# Substitutions in a minibinder against nuclear transport factor 2

The target is nuclear transport factor 2 from Harpellales.

Target sequence: MATSMEQVSKEFTAFYYNTFDANRADLRPLYRAGSMLTFEGQQFMGLDSIMEKLQGLSFQKVAHQISTCEFQPSNPQMSSIIILVTGFLLIDNEQHPHQFSQVFQLSMDNGSWFVQNDIFRFIFA

Starting binder sequence: SKILTLDEFKRAARKKAKALPGVAKVYNNPKLLKKMYDKYEKDNPDEPVTELDLLRFTHYLLATPAPKGEIDEDAMAAKVVAYANENRRLSQ

Predicted structure:
């Protein structure tokens, strides 16, 4: 169980950020009608609202650099994983990266993992 | 964090505009920059504008769609400064 969740967490995180950096519109299959994103303190509920927010970010090009990725089971009654990511964003032509943290809660839906909750924040100093 | 005079703030914002297309329309508008600076000082009379505040302004702008067409300068200044005020409180 823990080894399987470890593998899911690592594979999801790699896929999420590679997809985000390549074409974030392709993240759409990871979200559901019941998903929620909190981005810098603003909440977006549901697939369409979340995708509108992510596609509305003013990044021309972006690269995530993951520093830490930690996980644990988040619901003893259901397959559910909470993941904490910290790292840096290289945005556009700026030389100095922006530090960030992000939390995902993954849930299972008919054999597929999806993002139930997603919390993103830039970290200052 | 380094305290910025209005002129230093404008110069630093212009430098970010060159590197970050998403903030350029706002940061290349000196009237709007002055409104942001003045609004911040009005809201925070005992707190100088710093480089960290410019970073907070920048994060807000990057997190929102780049403006297309004419900017409501008072509304933009209010939104940018409100975000910075909230994040200053959270970091304390």
């Amino acid at each position: 169980m823990a080894t399987s969740m470890e593998q899911v967490s690592k594979e999801f995180t790699a896929f999420y950020y590679n997809t985000f950096d390549a074409n974030r519109a392709d993240l759409r299959p990871l979200y559901r009608a019941g998903s929620m994103l909190t981005f810098e303190g603003q909440q977006f509920m549901g697939l369409d609202s979340i995708m509108e927010k992510l596609q509305g970010l003013s990044f021309q090009k972006v690269a995530h650099q993951i520093s830490t990725c930690e996980f644990q089971p988040s619901n003893p009654q259901m397959s559910s994983i909470i993941i904490l990511v910290t790292g840096f964003l290289l945005i556009d032509n700026e030389q100095h990266p922006h530090q960030f943290s992000q939390v995902f809660q993954l849930s299972m839906d008919n054999g597929s993992w999806f993002v139930q909750n997603d919390i993103f924040r830039f970290i200052f100093a | 964090s380094k305290i910025l005079t209005l002129d230093e703030f404008k110069r630093a914002a212009r430098k970010k505009a060159k590197a970050l297309p998403g903030v350029a329309k706002v940061y290349n508008n000196p009237k709007l920059l002055k409104k942001m600076y003045d609004k911040y000082e009005k809201d925070n009379p005992d707190e100088p504008v710093t480089e960290l505040d410019l970073l907070r302004f920048t994060h807000y702008l990057l997190a929102t769609p780049a403006p297309k067409g004419e900017i409501d300068e008072d509304a933009m200044a209010a939104k940018v400064v409100a975000y910075a005020n909230e994040n200053r409180r959270l970091s304390q």

All structures here are computed, so every effect on binding is a prediction rather than a measurement.

## 1. L52Y/L90K

With L52Y/L90K, predicted binding stays about level with that of the starting design, which serves as the reference. Binder L52, in helix 4, rests against target F124, whereas the tyrosine meets neighboring target A125, possibly an even trade. Binder position 90, in helix 5, makes no lasting contact as leucine or lysine. Neither substitution is kept.

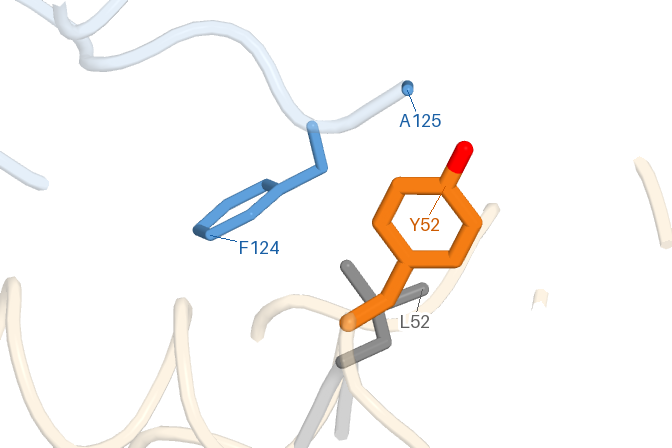
L52Y with target F124 and A125, showing the old side chain in gray, the new one in orange and target residues in blue. In every panel, a dashed line is a polar contact in that particular model; some don't hold up in repeat predictions, and the text doesn't count them.

## 2. L52R

If the binder undergoes L52R, the complex is expected to form about as readily. Arginine only grazes target F124. Binder L62 and T64 lose their hydrogen bonds to target S58 and binder P65 leaves target G56, while binder A63 gains contact with target E40. Close packing at position 52 appears dispensable, and the reference is unchanged.

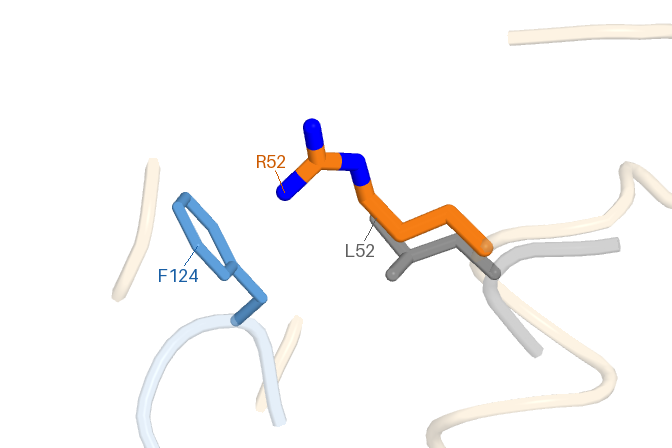
L52R beside target F124.

## 3. K16L/H59Q

Under K16L/H59Q, modeled binding is essentially unaffected. In binder helix 1, the K16 salt bridge to target E94 gives way to leucine packing. In helix 4, glutamine preserves the hydrogen bond to target H98 and the contacts with target F122 and F124, and also packs against H98. Binder A63 loses contact with target F39. Glutamine's amide plausibly fills the polar role of histidine, but the pair is not adopted.

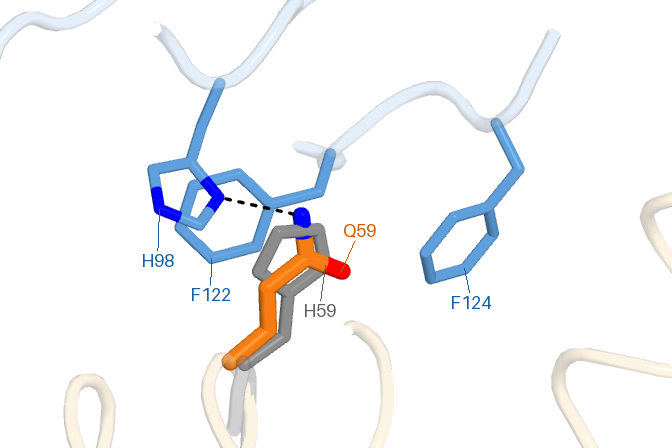
H59Q with target H98, F122 and F124.

## 4. L20R/L55I

Introduced into the binder, L20R/L55I gives a predicted affinity that is severely compromised. In the reference, binder loop residue L20 lies against target I91, D92 and E94, and L55 in binder helix 4 meets target F124. The variant cannot be placed reliably, so its contacts are unknown. Arginine may suit the nonpolar I91 poorly despite the nearby acids, although its effect is not isolated.

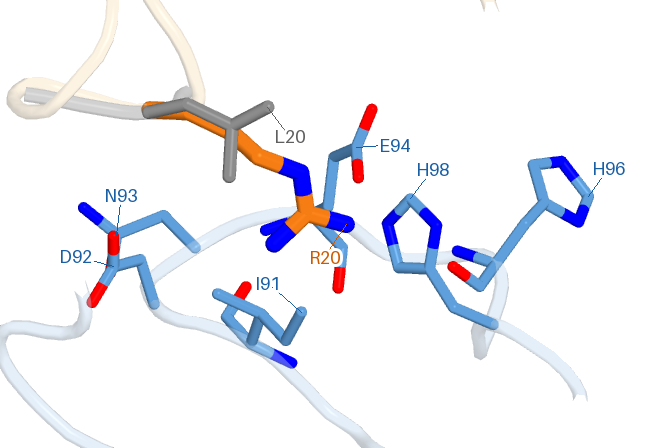
L20R laid onto the reference pose, near target I91, D92, E94 and H98.

## 5. P21Q/T64Q

With P21Q/T64Q, the modeled association seems to deteriorate sharply. Binder P21, in helix 2, normally touches target Q60 and D92, and binder loop residue T64 has a backbone hydrogen bond to target S58. No dependable bound arrangement emerges for the variant, so the contacts cannot show which glutamine is responsible.

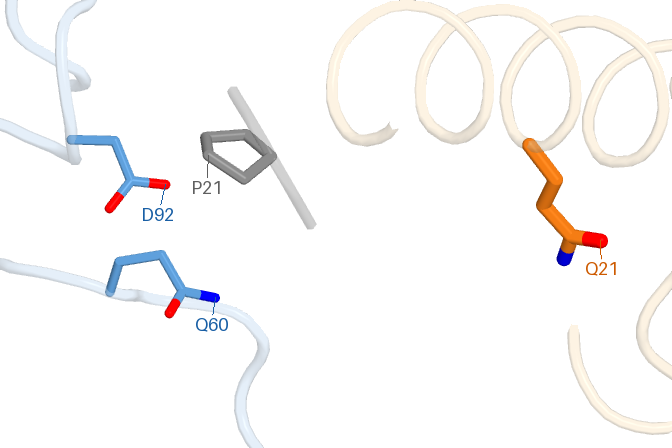
P21Q laid onto the reference pose, with target Q60 and D92.

## 6. L20F/N87E

Built from the reference, the L20F/N87E variant is predicted to be a much weaker binder. Its position on the target is uncertain. Binder N87, in helix 5, hydrogen-bonds to target R121 and touches target F124 in the reference. Glutamate could in principle pair with that arginine, but no benefit is evident. Phenylalanine may be too bulky beside target I91, though either substitution could cause the loss.

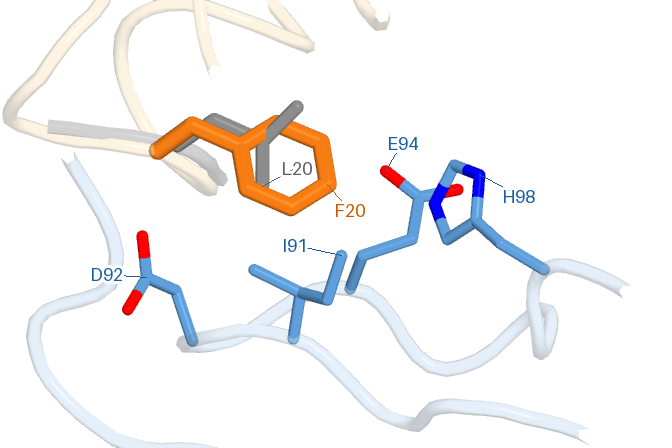
L20F with target I91, D92, E94 and H98.

## 7. P21L/A63L

With P21L/A63L, predicted binding goes down. Binder L21 keeps the contact with target Q60 and forms a backbone hydrogen bond to target D92. Binder A63, in helix 4, touches target F39 and has a backbone hydrogen bond to target K53; leucine retains both and also reaches target E40, L57 and F122.

Elsewhere, binder A19 stops packing against target N93 and binder N87 loses its bond to target R121. The larger residue at 63 may shift the binder at the expense of other contacts, but it is not tested alone.

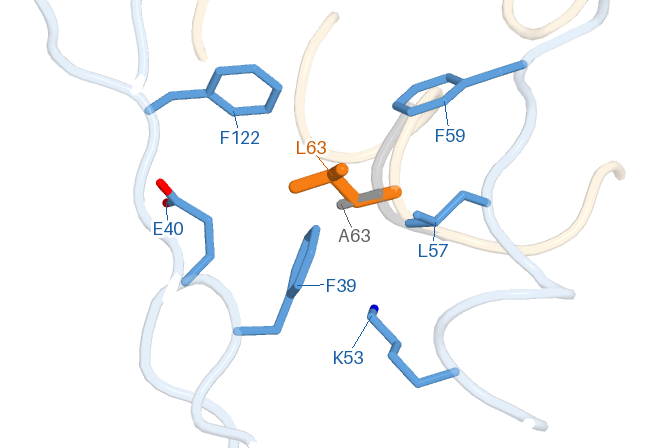
A63L among target F39, E40, K53, L57, F59 and F122.

## 8. L20K

If the binder undergoes L20K, the complex is expected to form far less readily. The lysine variant has no well-defined placement, and here the loss belongs to position 20 alone. A positive charge near target D92 and E94 apparently cannot replace leucine's nonpolar packing against target I91.

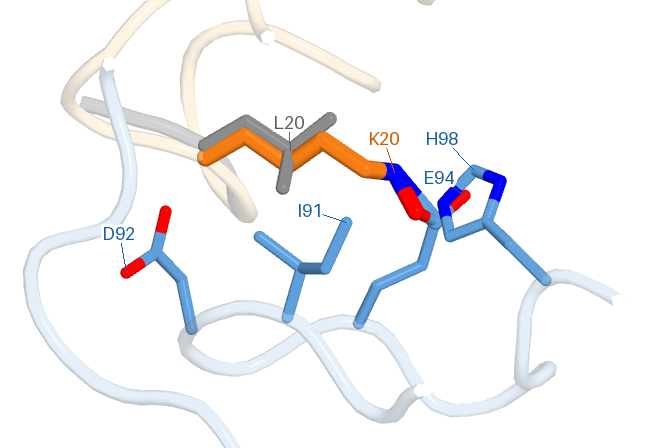
L20K with target I91, D92, E94 and H98.

## 9. L20D/N87M

Under L20D/N87M, computed binding suffers heavily. The bound geometry is unresolved, leaving only inference. Aspartate would shorten binder residue 20 and bring a negative charge toward target D92 and E94, while methionine would give up asparagine's polar amide near target R121. Either could contribute.

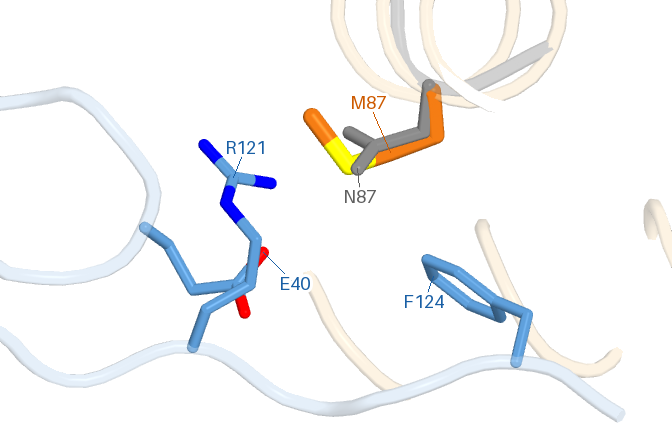
N87M laid onto the reference pose, with target E40, R121 and F124.

## 10. L20Y

Introduced alone, L20Y gives a greatly reduced predicted affinity. No trustworthy complex is obtained. Tyrosine is uncharged, so the site formed by target I91, D92 and E94 probably also selects for shape, accommodating a branched aliphatic chain better than a broad ring.

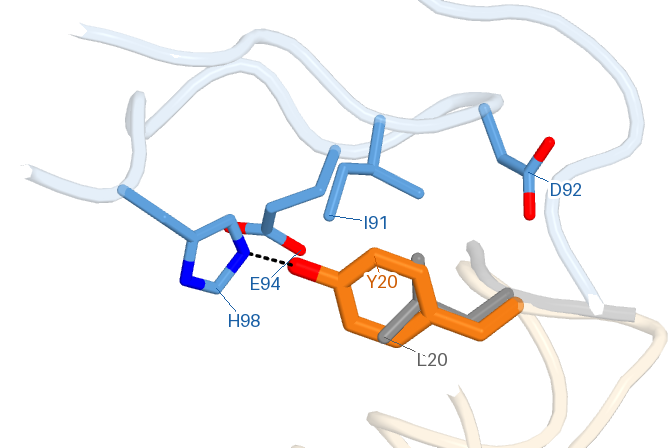
L20Y with target I91, D92, E94 and H98.

## 11. L20M/L52F

With L20M/L52F, the modeled association seems to deteriorate. Binder M20 retains leucine's contacts with target I91, D92 and E94, while binder F52 only brushes target F124 and A125. The loss is milder than with the preceding replacements of L20, consistent with a preference for aliphatic side chains, but it cannot be assigned to either substitution.

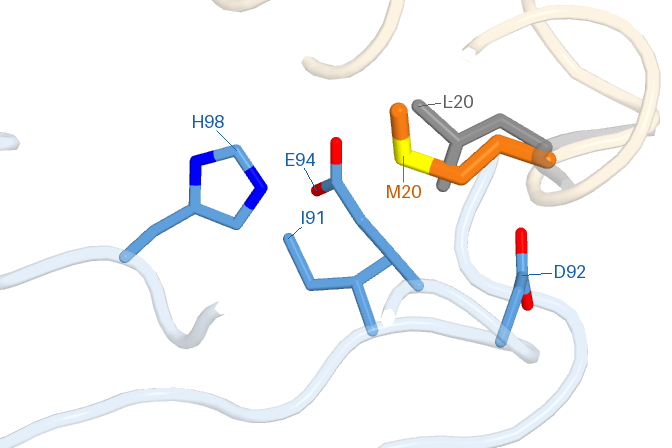
L20M with target I91, D92, E94 and H98.

## 12. L62V/A66R

The L62V/A66R variant, still built from the starting design, is predicted to be by far the weaker binder. Binder L62, in helix 4, packs against target F59 and I91, and both it and binder loop residue A66 make backbone hydrogen bonds to target S58. The variant settles into no reliable position. Valine's shorter reach and lower helix propensity could be responsible, as could arginine's bulk.

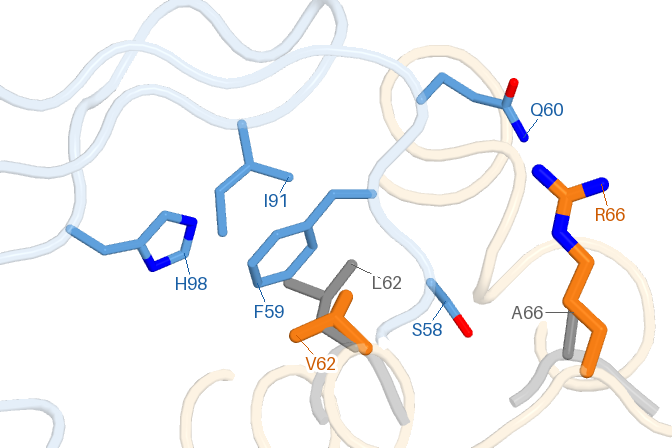
L62V/A66R with target S58, F59, Q60, I91 and H98.

## 13. P21Y

With P21Y, predicted binding goes up, and this variant becomes the reference. Tyrosine maintains the contact with target Q60 and adds a backbone hydrogen bond to target D92, plausibly because it has the backbone NH that proline lacks. Binder L62 gains contact with target F122, and binder A63 with target E40. Binder L62 and T64 lose their bonds to target S58, and binder P65 leaves target G56.

Removing proline does not guarantee a gain: leucine makes the same D92 bond in variant 7, and both that variant and variant 5 fare worse, although each carries a second substitution.

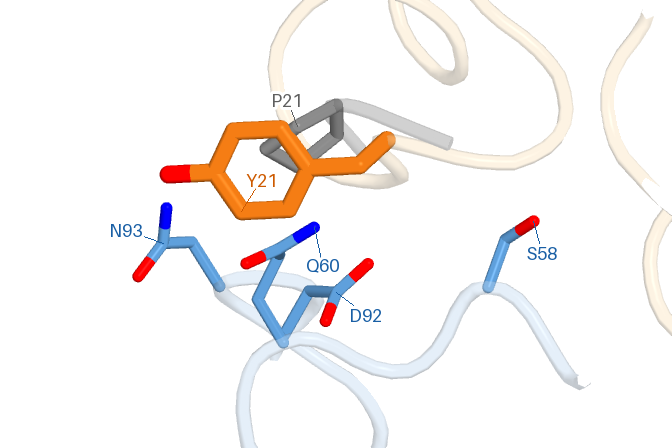
P21Y with target S58, Q60, D92 and N93.

## 14. L20H/Y21S

If the new reference undergoes L20H/Y21S, the complex is expected to form much less readily. Binder H20 still meets target I91 and adds hydrogen bonds to target D92 and E94, but binder S21 scarcely reaches target Q60 or D92. The packing gained by binder L62 and A63 in variant 13 disappears as the bonds to target S58 return. Extra hydrogen bonds apparently do not make up for replacing leucine and tyrosine together.

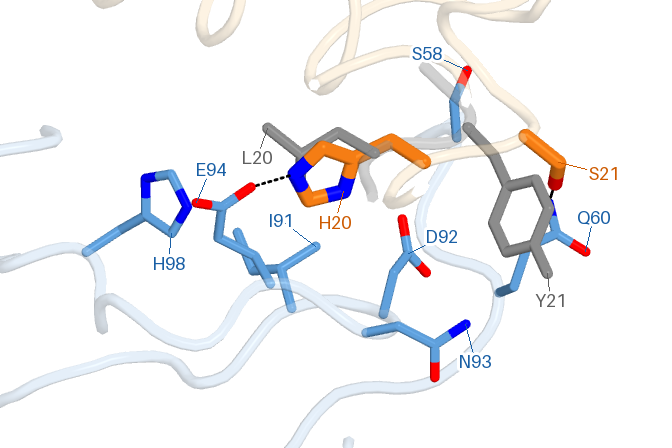
L20H/Y21S with target Q60, I91, D92, N93 and E94.

## 15. H59F/Y83K

Under H59F/Y83K, modeled binding suffers greatly. Binder F59 lies against target H98, F122 and F124 but cannot reproduce histidine's hydrogen bond to H98. In binder helix 5, replacing Y83 removes a hydrogen bond to target E40, and the lysine merely skims target Q42 without forming a salt bridge. Binder A66 also loses its bond to target S58, while binder L62 regains one. Either missing side-chain hydrogen bond might account for the decline.

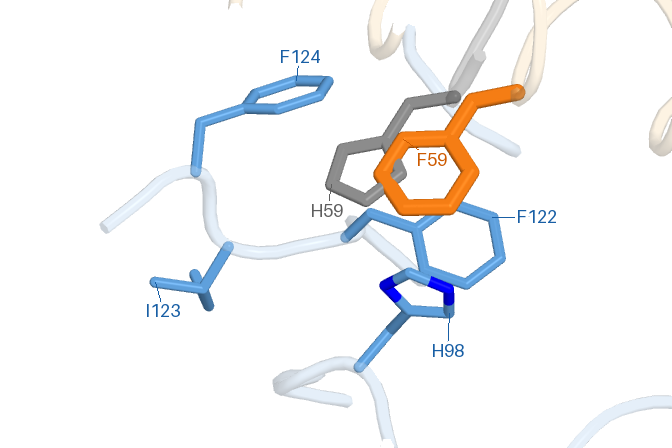
H59F with target H98, F122, I123 and F124.

## 16. Y40L/L55I

Introduced into the reference, Y40L/L55I gives an improved predicted affinity, and both substitutions are carried forward. Binder position 40, in helix 3, has no persistent target contact before or after, and binder I55 meets target F124 as leucine did. The contacts do not explain the gain. The tolerance of L55I here does suggest that L20R drives the loss in variant 4.

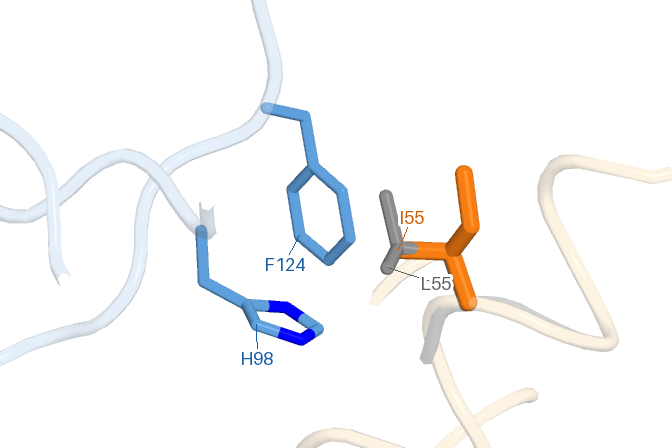
L55I with target H98 and F124.

## 17. T64G/N87K

With T64G/N87K, the modeled association seems to improve, and the pair is retained. Binder position 64 only grazes target K53 as either threonine or glycine. Binder K87 gives up asparagine's contact with target F124 and sits near the like-charged target R121, while binder R56 and H59 also lose contact with F124. None of this accounts for the gain. Glycine may relax the binder loop, but its effect is not isolated.

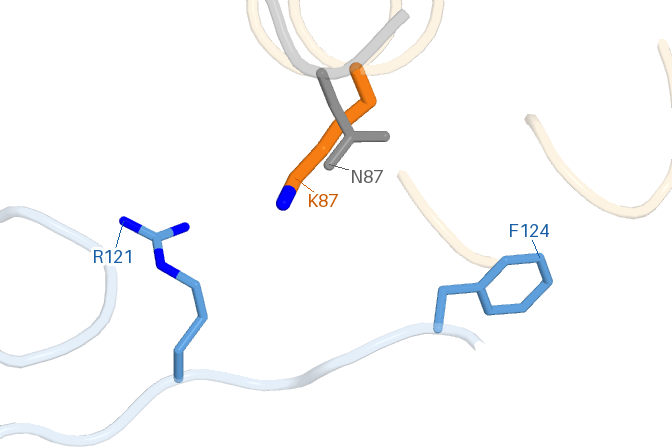
N87K with target R121 and F124.

## Final design and target preferences

The best design is variant 17, which carries P21Y/Y40L/L55I/T64G/N87K. It has a confidently modeled interface and is predicted to bind far better than the starting design.

Final binder sequence: SKILTLDEFKRAARKKAKALYGVAKVYNNPKLLKKMYDKLEKDNPDEPVTELDLIRFTHYLLAGPAPKGEIDEDAMAAKVVAYANEKRRLSQ

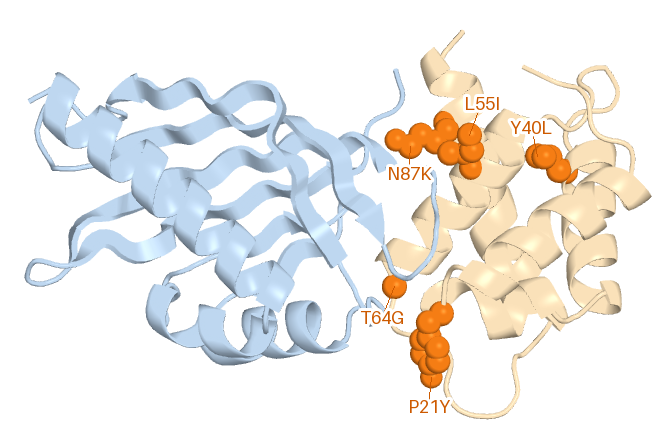
The final complex, with the target in pale blue, the binder in pale orange and side chains that differ from the start as orange spheres.

The predictions favor a binder that fits closely against the target segment from I91 to E94. Binder K16 and A19 contribute a salt bridge and a backbone hydrogen bond there, with leucine preferred at position 20 and tyrosine at 21. Every variant replacing L20 fares worse, and charged or aromatic residues are the ones most to avoid.

Around target F39, E40, F59, H98 and F122, the favored binder has a hydrogen-bonding side chain at 59 (histidine, or possibly glutamine), leucine at 62, a small residue at 63 and tyrosine at 83. The predictions discourage H59F, L62V, A63L and Y83K, although each is seen only alongside another substitution. Binder position 52 accepts tyrosine or arginine, and steady packing against target F124 appears unnecessary. Y40L/L55I and T64G/N87K are favored as pairs, and added contacts alone are a poor guide to predicted binding.